Scientist: How can a nanobody grip a surface where aromatic and aliphatic side chains lie among charges and exposed backbone? The target is a SET domain-containing protein-lysine N-methyltransferase from Bacteroidota.

Target: MVILPFLEIAQSPIHGRGVFATEDIEEGTLIEFSPLIILPSSERGILQSSKLYDYYFEWSESQIAVGLGYLSIYNHASPANCYWERLEDKQAMRVISQSFISMGEELTIDYMTGDKALEKLWFDAKKK

Starting nanobody: QVQLVESGGGLVQAGGSLRLSCVVSGSISRINVMGWYRQAPGKQRELVAAIDSDGDTAYVDSVKGRFTISKDNAKKTVYLQMNSLKPEDTADYFCNLVRLRLGSSHVWGQGTQVTVSS

Backbone model:
Amino acid sequence: MVILPFLEIAQSPIHGRGVFATEDIEEGTLIEFSPLIILPSSERGILQSSKLYDYYFEWSESQIAVGLGYLSIYNHASPANCYWERLEDKQAMRVISQSFISMGEELTIDYMTGDKALEKLWFDAKKK
Amino acid sequence: QVQLVESGGGLVQAGGSLRLSCVVSGSISRINVMGWYRQAPGKQRELVAAIDSDGDTAYVDSVKGRFTISKDNAKKTVYLQMNSLKPEDTADYFCNLVRLRLGSSHVWGQGTQVTVSS
């Protein structure tokens, strides 16, 4: 588990709390590499009736996941200044900057990239 | 906990119109995509129209200009207005809610049948 030491959690103008840069961050920087809580899909109903409804996601055909570290705190933007990658063999995810991020700027991900099939369908349907 | 209930399907003559409704019960995440899919016998389920949490819409080419997706956030309801219906539009129509954060989670309705006779 690795988290860049140039981050803070603060109230966000986007929604709730967000993750903010405390120093300038170059494009292509590893922001964090954090583990997941993995649960069997049979527990989905319990999570759907709790505050975790907004945080869990499908991991495999039989598993759901919740992110640790700051994974569950990044807010959505389009365009976003970070992206994420799944590391299925490690039950983890990493967040990487995809543009320069100034000190004080909020780190964001594009939630629409959370489903590759949907992302492709949406992109194809919206292009001219 | 989260359930989608479709209504408004039925039998209609070619050139006619139908309006499908989908009511969401339970919690809806802030960042989501709601949509309509359809499945004709022997075919794969395909996207028809979608609307995101910002109200941006997307349509497959075969329905552009004929179908309109819209939503009423206060009623937690998504609509599909289907005009100029063709026999090729005959299918089961399914409402879908995708919750998005780091990954996704899909919720499906049970579907409503639309039959367009020539």
């Amino acid at each position: 588990m690795v988290i860049l030491p140039f981050l803070e959690i603060a109230q966000s103008p986007i929604h709730g709390r967000g993750v903010f840069a405390t120093e300038d961050i170059e494009e292509g920087t590893l922001i964090e590499f954090s583990p997941l809580i993995i649960l069997p899909s049979s527990e989905r109903g319990i999570l759907q009736s709790s505050k975790l409804y907004d945080y869990y996601f499908e991991w495999s055909e039989s598993q759901i996941a919740v992110g640790l570290g700051y994974l569950s705190i990044y807010n959505h933007a389009s365009p976003a200044n970070c992206y994420w990658e799944r590391l299925e063999d490690k039950q983890a995810m990493r967040v990487i900057s995809q543009s320069f991020i100034s000190m004080g700027e909020e780190l964001t991900i594009d939630y629409m990239t959370g489903d590759k099939a949907l992302e492709k369908l949406w992109f194809d349907a919206k292009k001219k | 906990q989260v359930q989608l209930v479709e209504s408004g399907g039925g039998l209609v003559q070619a050139g006619g119109s139908l309006r499908l409704s989908c009511v969401v019960s339970g919690s809806i995440s802030r960042i989501n995509v709601m949509g309509w899919y359809r499945q004709a016998p022997g075919k794969q389920r395909e996207l028809v129209a979608a609307i995101d949490s910002d109200g941006d819409t997307a349509y497959v080419d075969s329905v552009k200009g004929r179908f309109t997706i819209s939503k009423d956030n206060a009623k937690k309801t998504v609509y599909l207005q289907m005009n100029s219906l063709k026999p090729e539009d005959t299918a089961d129509y399914f409402c879908n809610l995708v919750r998005l954060r780091l990954g996704s989670s899909h919720v499906w309705g049970q579907g409503t049948q639309v039959t367009v006779s020539s």

Colleague: It has to cover the greasy patches while giving buried polar groups partners. The structures and binding outcomes here are computed estimates, and none has been measured. Numbering is sequential along each chain, not by an antibody scheme.

Scientist: Take L102R/S105G in the binder's CDR3. Leu102 touches target Phe57, Leu71 and Met93, and Ser105 touches target Tyr56.

Colleague: It is far inferior to the starting design by the score, with no reliable placement. Burying a charge and loosening the loop could each be responsible.

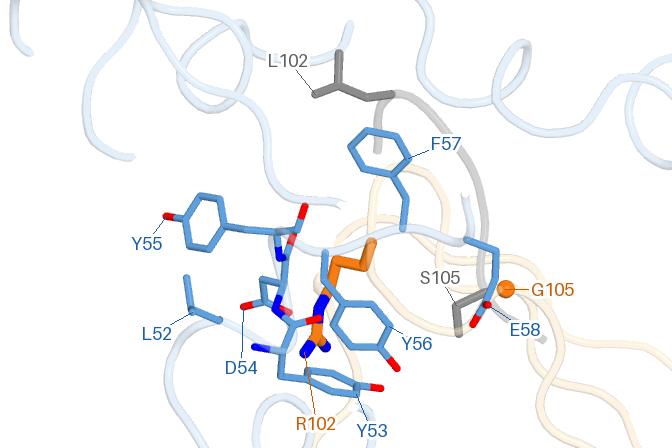
L102R/S105G overlaid on the earlier pose near target Tyr56 and Phe57, with old side chains gray, new ones orange and target residues blue. Only one of the repeated predictions is pictured each time, with dashes for its possible hydrogen bonds; the text goes by what most predictions agree on, which may be fewer bonds.

Scientist: And S27V/R101V? Ser27 in CDR1 meets target Tyr53, while Arg101 lies against target Tyr55 and Tyr111 and hydrogen-bonds to Ser72's backbone.

Colleague: That comes out behind in the prediction. Val27 keeps serine's contacts, and Val101 touches target Asp54 through Phe57. Packing lost elsewhere, on target Leu71, Met112 and Gly114, may contribute.

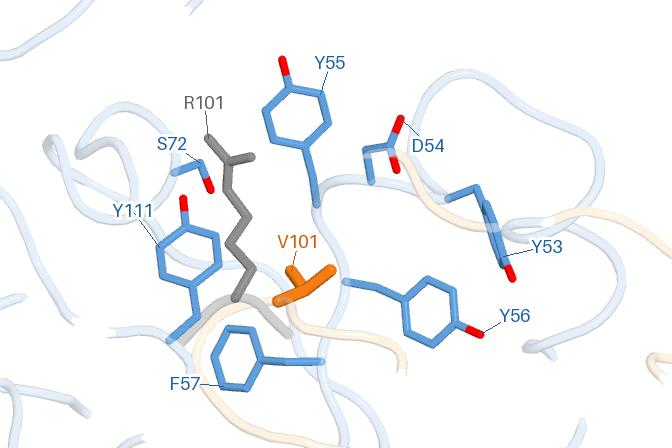
R101V near target Tyr55, Ser72 and Tyr111.

Scientist: What about D52E/H106L? Asp52 in CDR2 rests on target Trp122, and His106 in CDR3 hydrogen-bonds to target Asp115.

Colleague: The variant falls far behind, and its pose is uncertain. Leucine cannot make histidine's bond, though the longer glutamate might also fit poorly.

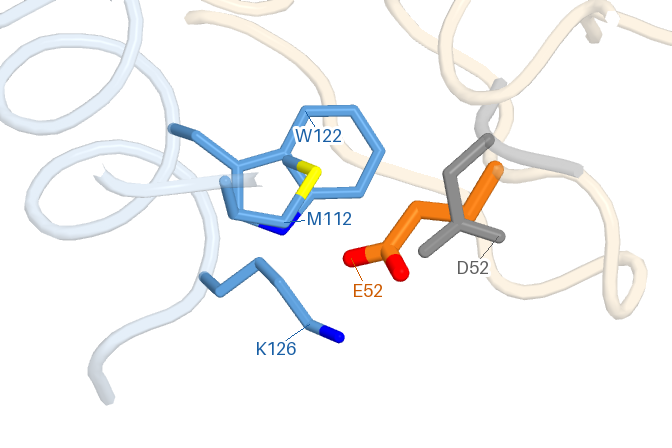
D52E overlaid on the earlier pose near target Met112, Trp122 and Lys126.

Scientist: L102V/S105W revisits the leucine on target Phe57, Leu71 and Met93, and the serine on Tyr56. How does it fare?

Colleague: It is superior by the score and becomes the incumbent, the design that further mutations build on. Val102 touches target Phe57, Trp84 and Met93, while Trp105 reaches target Arg44, Gln48 and Glu58. Hydrophobic fit and the broad indole plausibly outweigh two backbone hydrogen bonds lost by binder Ser104, but neither mutation can be credited alone.

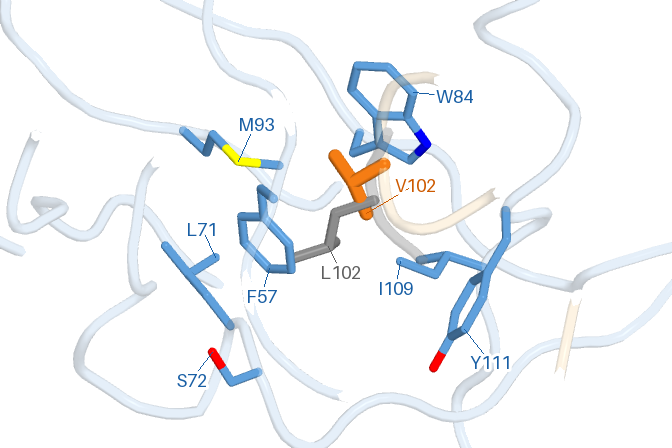
L102V among target Phe57, Trp84 and Met93.

Scientist: What of R30A/R101Y? Arg30 in CDR1 hydrogen-bonds to target His15 and, through its backbone, Asp54. Arg101 now bonds to target Asp54, Ser72 and Tyr111.

Colleague: The prediction puts it far behind the incumbent. With no dependable pose, the cost of removing either arginine stays unclear.

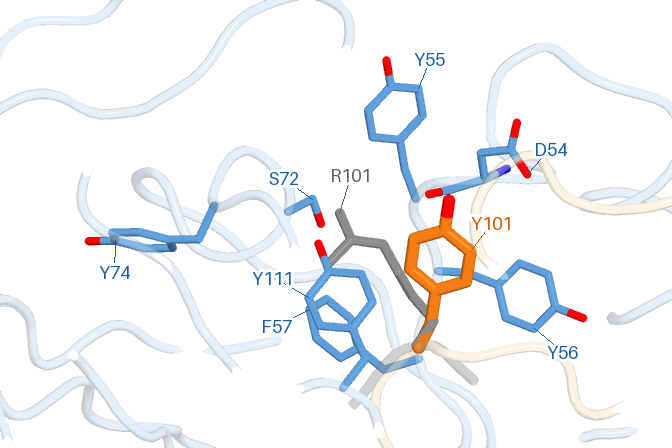
R101Y near target Asp54, Ser72 and Tyr111.

Scientist: And S29G/I31L in CDR1? Ser29 grazes target Tyr53 and Asp54, and Ile31 sits against target His76 and Tyr111.

Colleague: By the score, it is inferior. Both positions keep their neighbours, but hydrogen bonds from binder Arg101 to target Asp54 and binder Ser104 to target Asp115 disappear, perhaps through subtle loop movement.

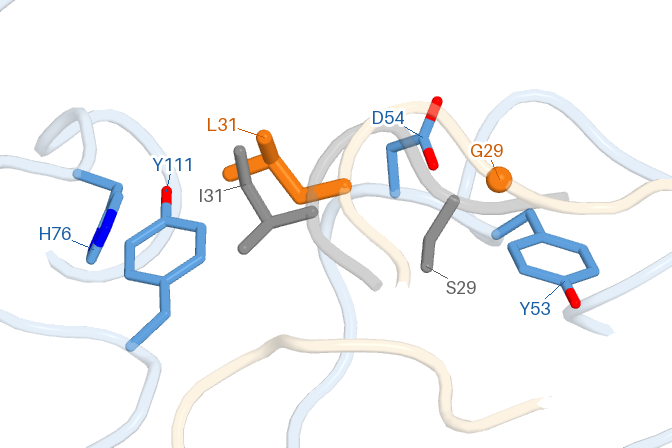
S29G/I31L near target Tyr53, Asp54, His76 and Tyr111.

Scientist: I31V/S53T shortens that same isoleucine and changes a CDR2 serine with no lasting contact. What happens?

Colleague: It comes out ahead, and both mutations carry forward. Val31 retains target His76 and Tyr111, and Thr53 still lacks a steady partner. The benefit may be indirect: binder Ser29 gains a bond to target Tyr53's backbone, and binder Val102 reaches target Trp59.

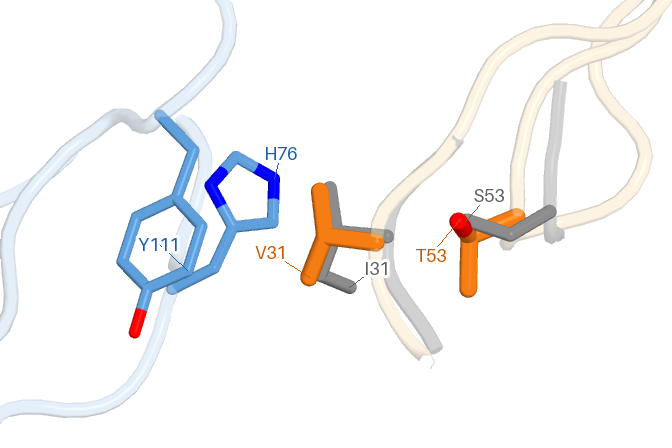
I31V/S53T with target His76 and Tyr111.

Scientist: How about R30T/V98Y? Arg30 contacts target His15 and Asp54, and Val98 in CDR3 touches target Leu118.

Colleague: That is far inferior by the score. Thr30 bonds to target His15, and Tyr98 to target Tyr111's backbone, but the pose shifts and CDR1 loses contacts with target Tyr53, Asp54 and Tyr111. The bulky ring may displace the binder.

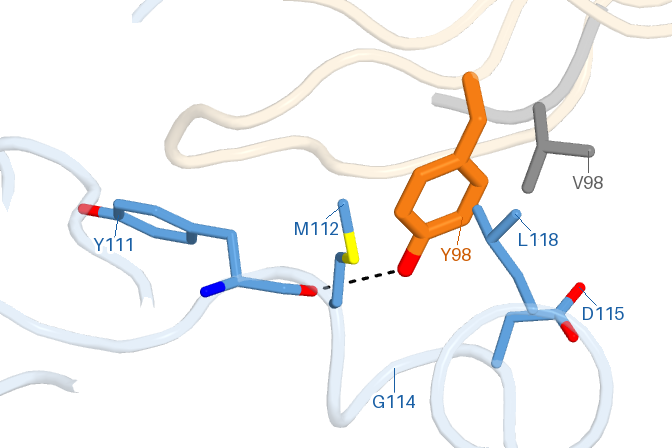
V98Y near target Tyr111, Asp115 and Leu118.

Scientist: And R99K/L100K in CDR3? Arg99 bonds to the target backbone at Tyr53 and Tyr56 and pairs with Glu58. Leu100 leans on target Tyr111.

Colleague: It lands far behind in the prediction. Lys100 adds contact with target Met112, but Lys99 loses the Tyr53 bond and the salt bridge. Charge alone probably cannot replace arginine's spread of hydrogen-bond donors.

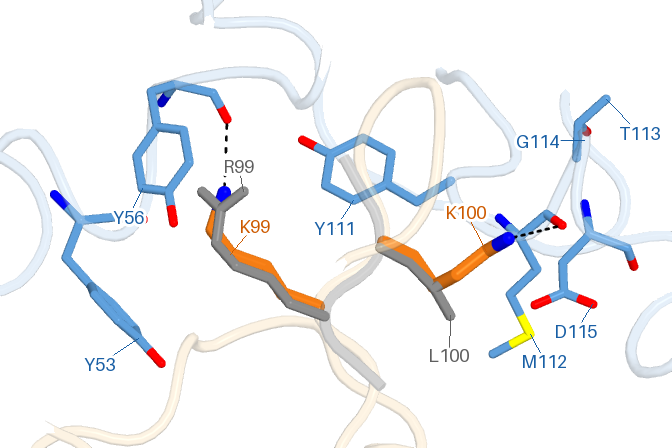
R99K/L100K near target Tyr53, Tyr56, Tyr111 and Met112.

Scientist: What does R30M/R101H do? Arg30 meets target His15 and Asp54, and Arg101 bonds to target Asp54, Glu58, Ser72 and Tyr111.

Colleague: The score rates it far inferior. Met30 keeps only target His15, and His101 only Ser72 and Tyr111. CDR1 also loses contacts with target Tyr53, so a loosened loop could contribute.

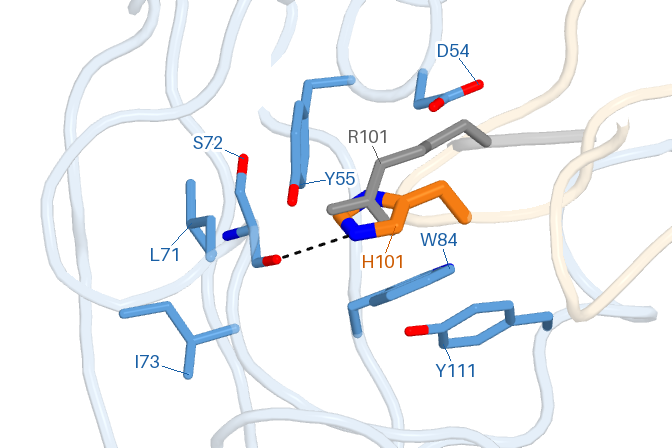
R101H near target Asp54, Ser72 and Tyr111.

Scientist: Consider V98W/G103L. Val98 touches target Leu118, and Gly103 shares a backbone hydrogen bond with target Glu58.

Colleague: This variant comes out far behind. Both contacts survive and Leu103 adds packing, but binder Val102 loses target Trp59 and Arg86, and binder His106 loses its bond to target Asp115. Added bulk seems to disturb the neighbours.

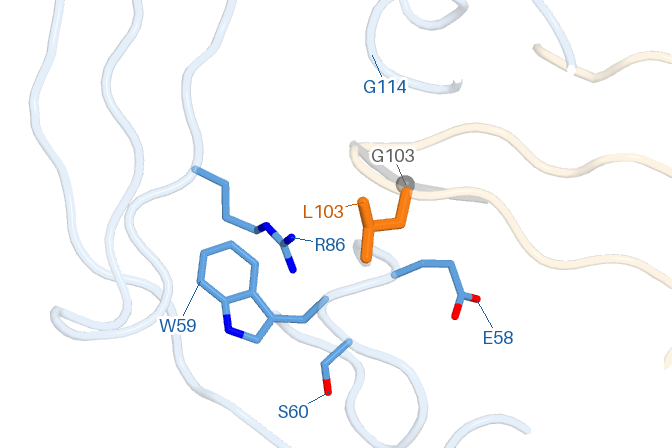
G103L near target Glu58, Trp59, Ser60 and Arg86.

Scientist: And R30S/H106N, changing the arginine on target His15 and Asp54 and the histidine bonded to target Asp115?

Colleague: It is far inferior by the score, and no trustworthy pose emerges. Smaller polar groups may fail to reach those partners.

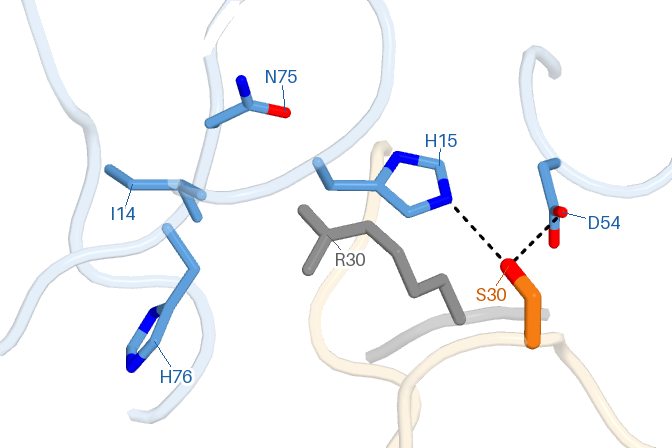
R30S near target His15 and Asp54.

Scientist: What about L100E/V102E? Leu100 touches target Tyr111, and Val102 nestles among target Phe57, Trp59, Trp84, Arg86 and Met93.

Colleague: In the prediction it falls far behind. Glu102 forms a salt bridge with target Arg86, which probably cannot repay stripping water from a carboxylate in such greasy surroundings. Glu100 also approaches the like charge of target Asp115.

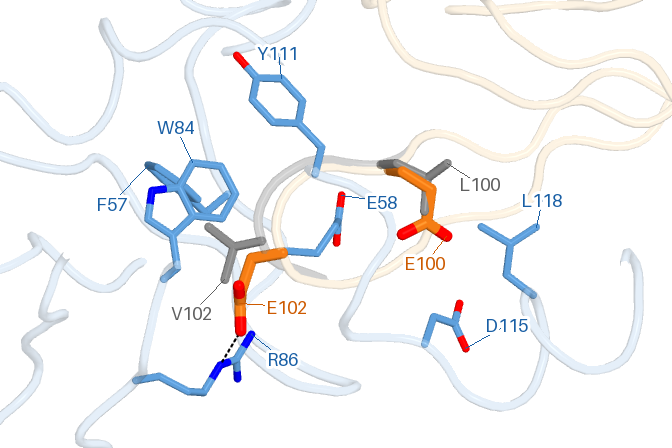
L100E/V102E near target Phe57, Trp84, Arg86 and Asp115.

Scientist: And A50L/R101G? Ala50 in CDR2 touches target Trp122, while Arg101 has its bonds to target Asp54, Glu58, Ser72 and Tyr111.

Colleague: It comes out ahead and becomes the incumbent. Leu50 spans target Leu118 and Trp122, and binder Thr57 and Ala58 engage target Lys126. Gly101 only brushes the target, and binder Arg99 loses its salt bridge. Better helix coverage may compensate, or glycine may relax CDR3. Either way, Arg101's network is dispensable in this combination.

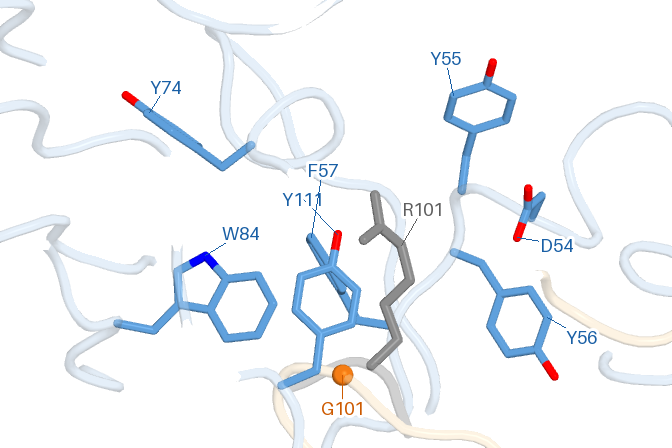
R101G near target Asp54, Trp84 and Tyr111.

Scientist: How does I28P/G103N fare? Ile28 in CDR1 skims target Tyr53, and Gly103 has its backbone bond to target Glu58.

Colleague: It is about level by the score, so the incumbent stays. Pro28 remains peripheral, and Asn103 swaps the Glu58 bond for one to target Trp59's backbone, apparently an even trade.

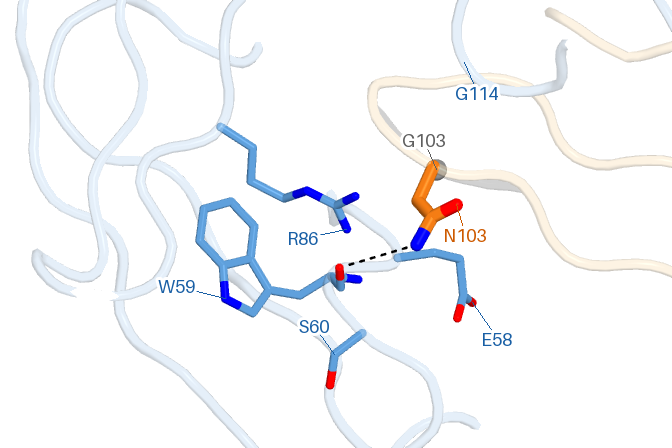
G103N near target Glu58 and Trp59.

Scientist: Which design is best overall?

Colleague: The one carrying I31V/A50L/S53T/R101G/L102V/S105W, which is far superior to the start by the score and has a confidently predicted interface.

Final design: QVQLVESGGGLVQAGGSLRLSCVVSGSISRVNVMGWYRQAPGKQRELVALIDTDGDTAYVDSVKGRFTISKDNAKKTVYLQMNSLKPEDTADYFCNLVRLGVGSWHVWGQGTQVTVSS

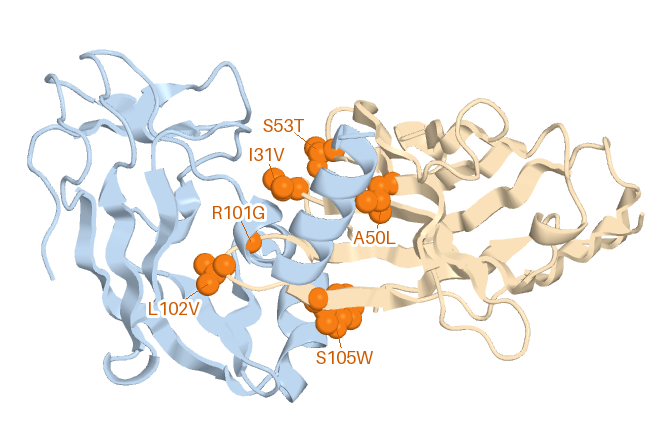
The final complex, with the target pale blue, the binder pale orange and changed side chains as orange spheres.

Scientist: So what does this target want?

Colleague: The predictions favor hydrophobic side chains on the binder: Val102 in the cluster around target Phe57 and Trp84, Val31 and Leu100 against target Tyr111, and Leu50 and Val98 along the target helix bearing Leu118 and Trp122. A broad Trp105 covers target Arg44, Gln48 and Glu58.

They also favor keeping binder Arg30 against target His15, Arg99 bonded to the target backbone, and His106 bonded to target Asp115, while binder position 101 can be glycine. They disfavor charges at binder positions 100 and 102 and large aromatics at 98. Because the mutations come in pairs, each single-position preference remains an inference.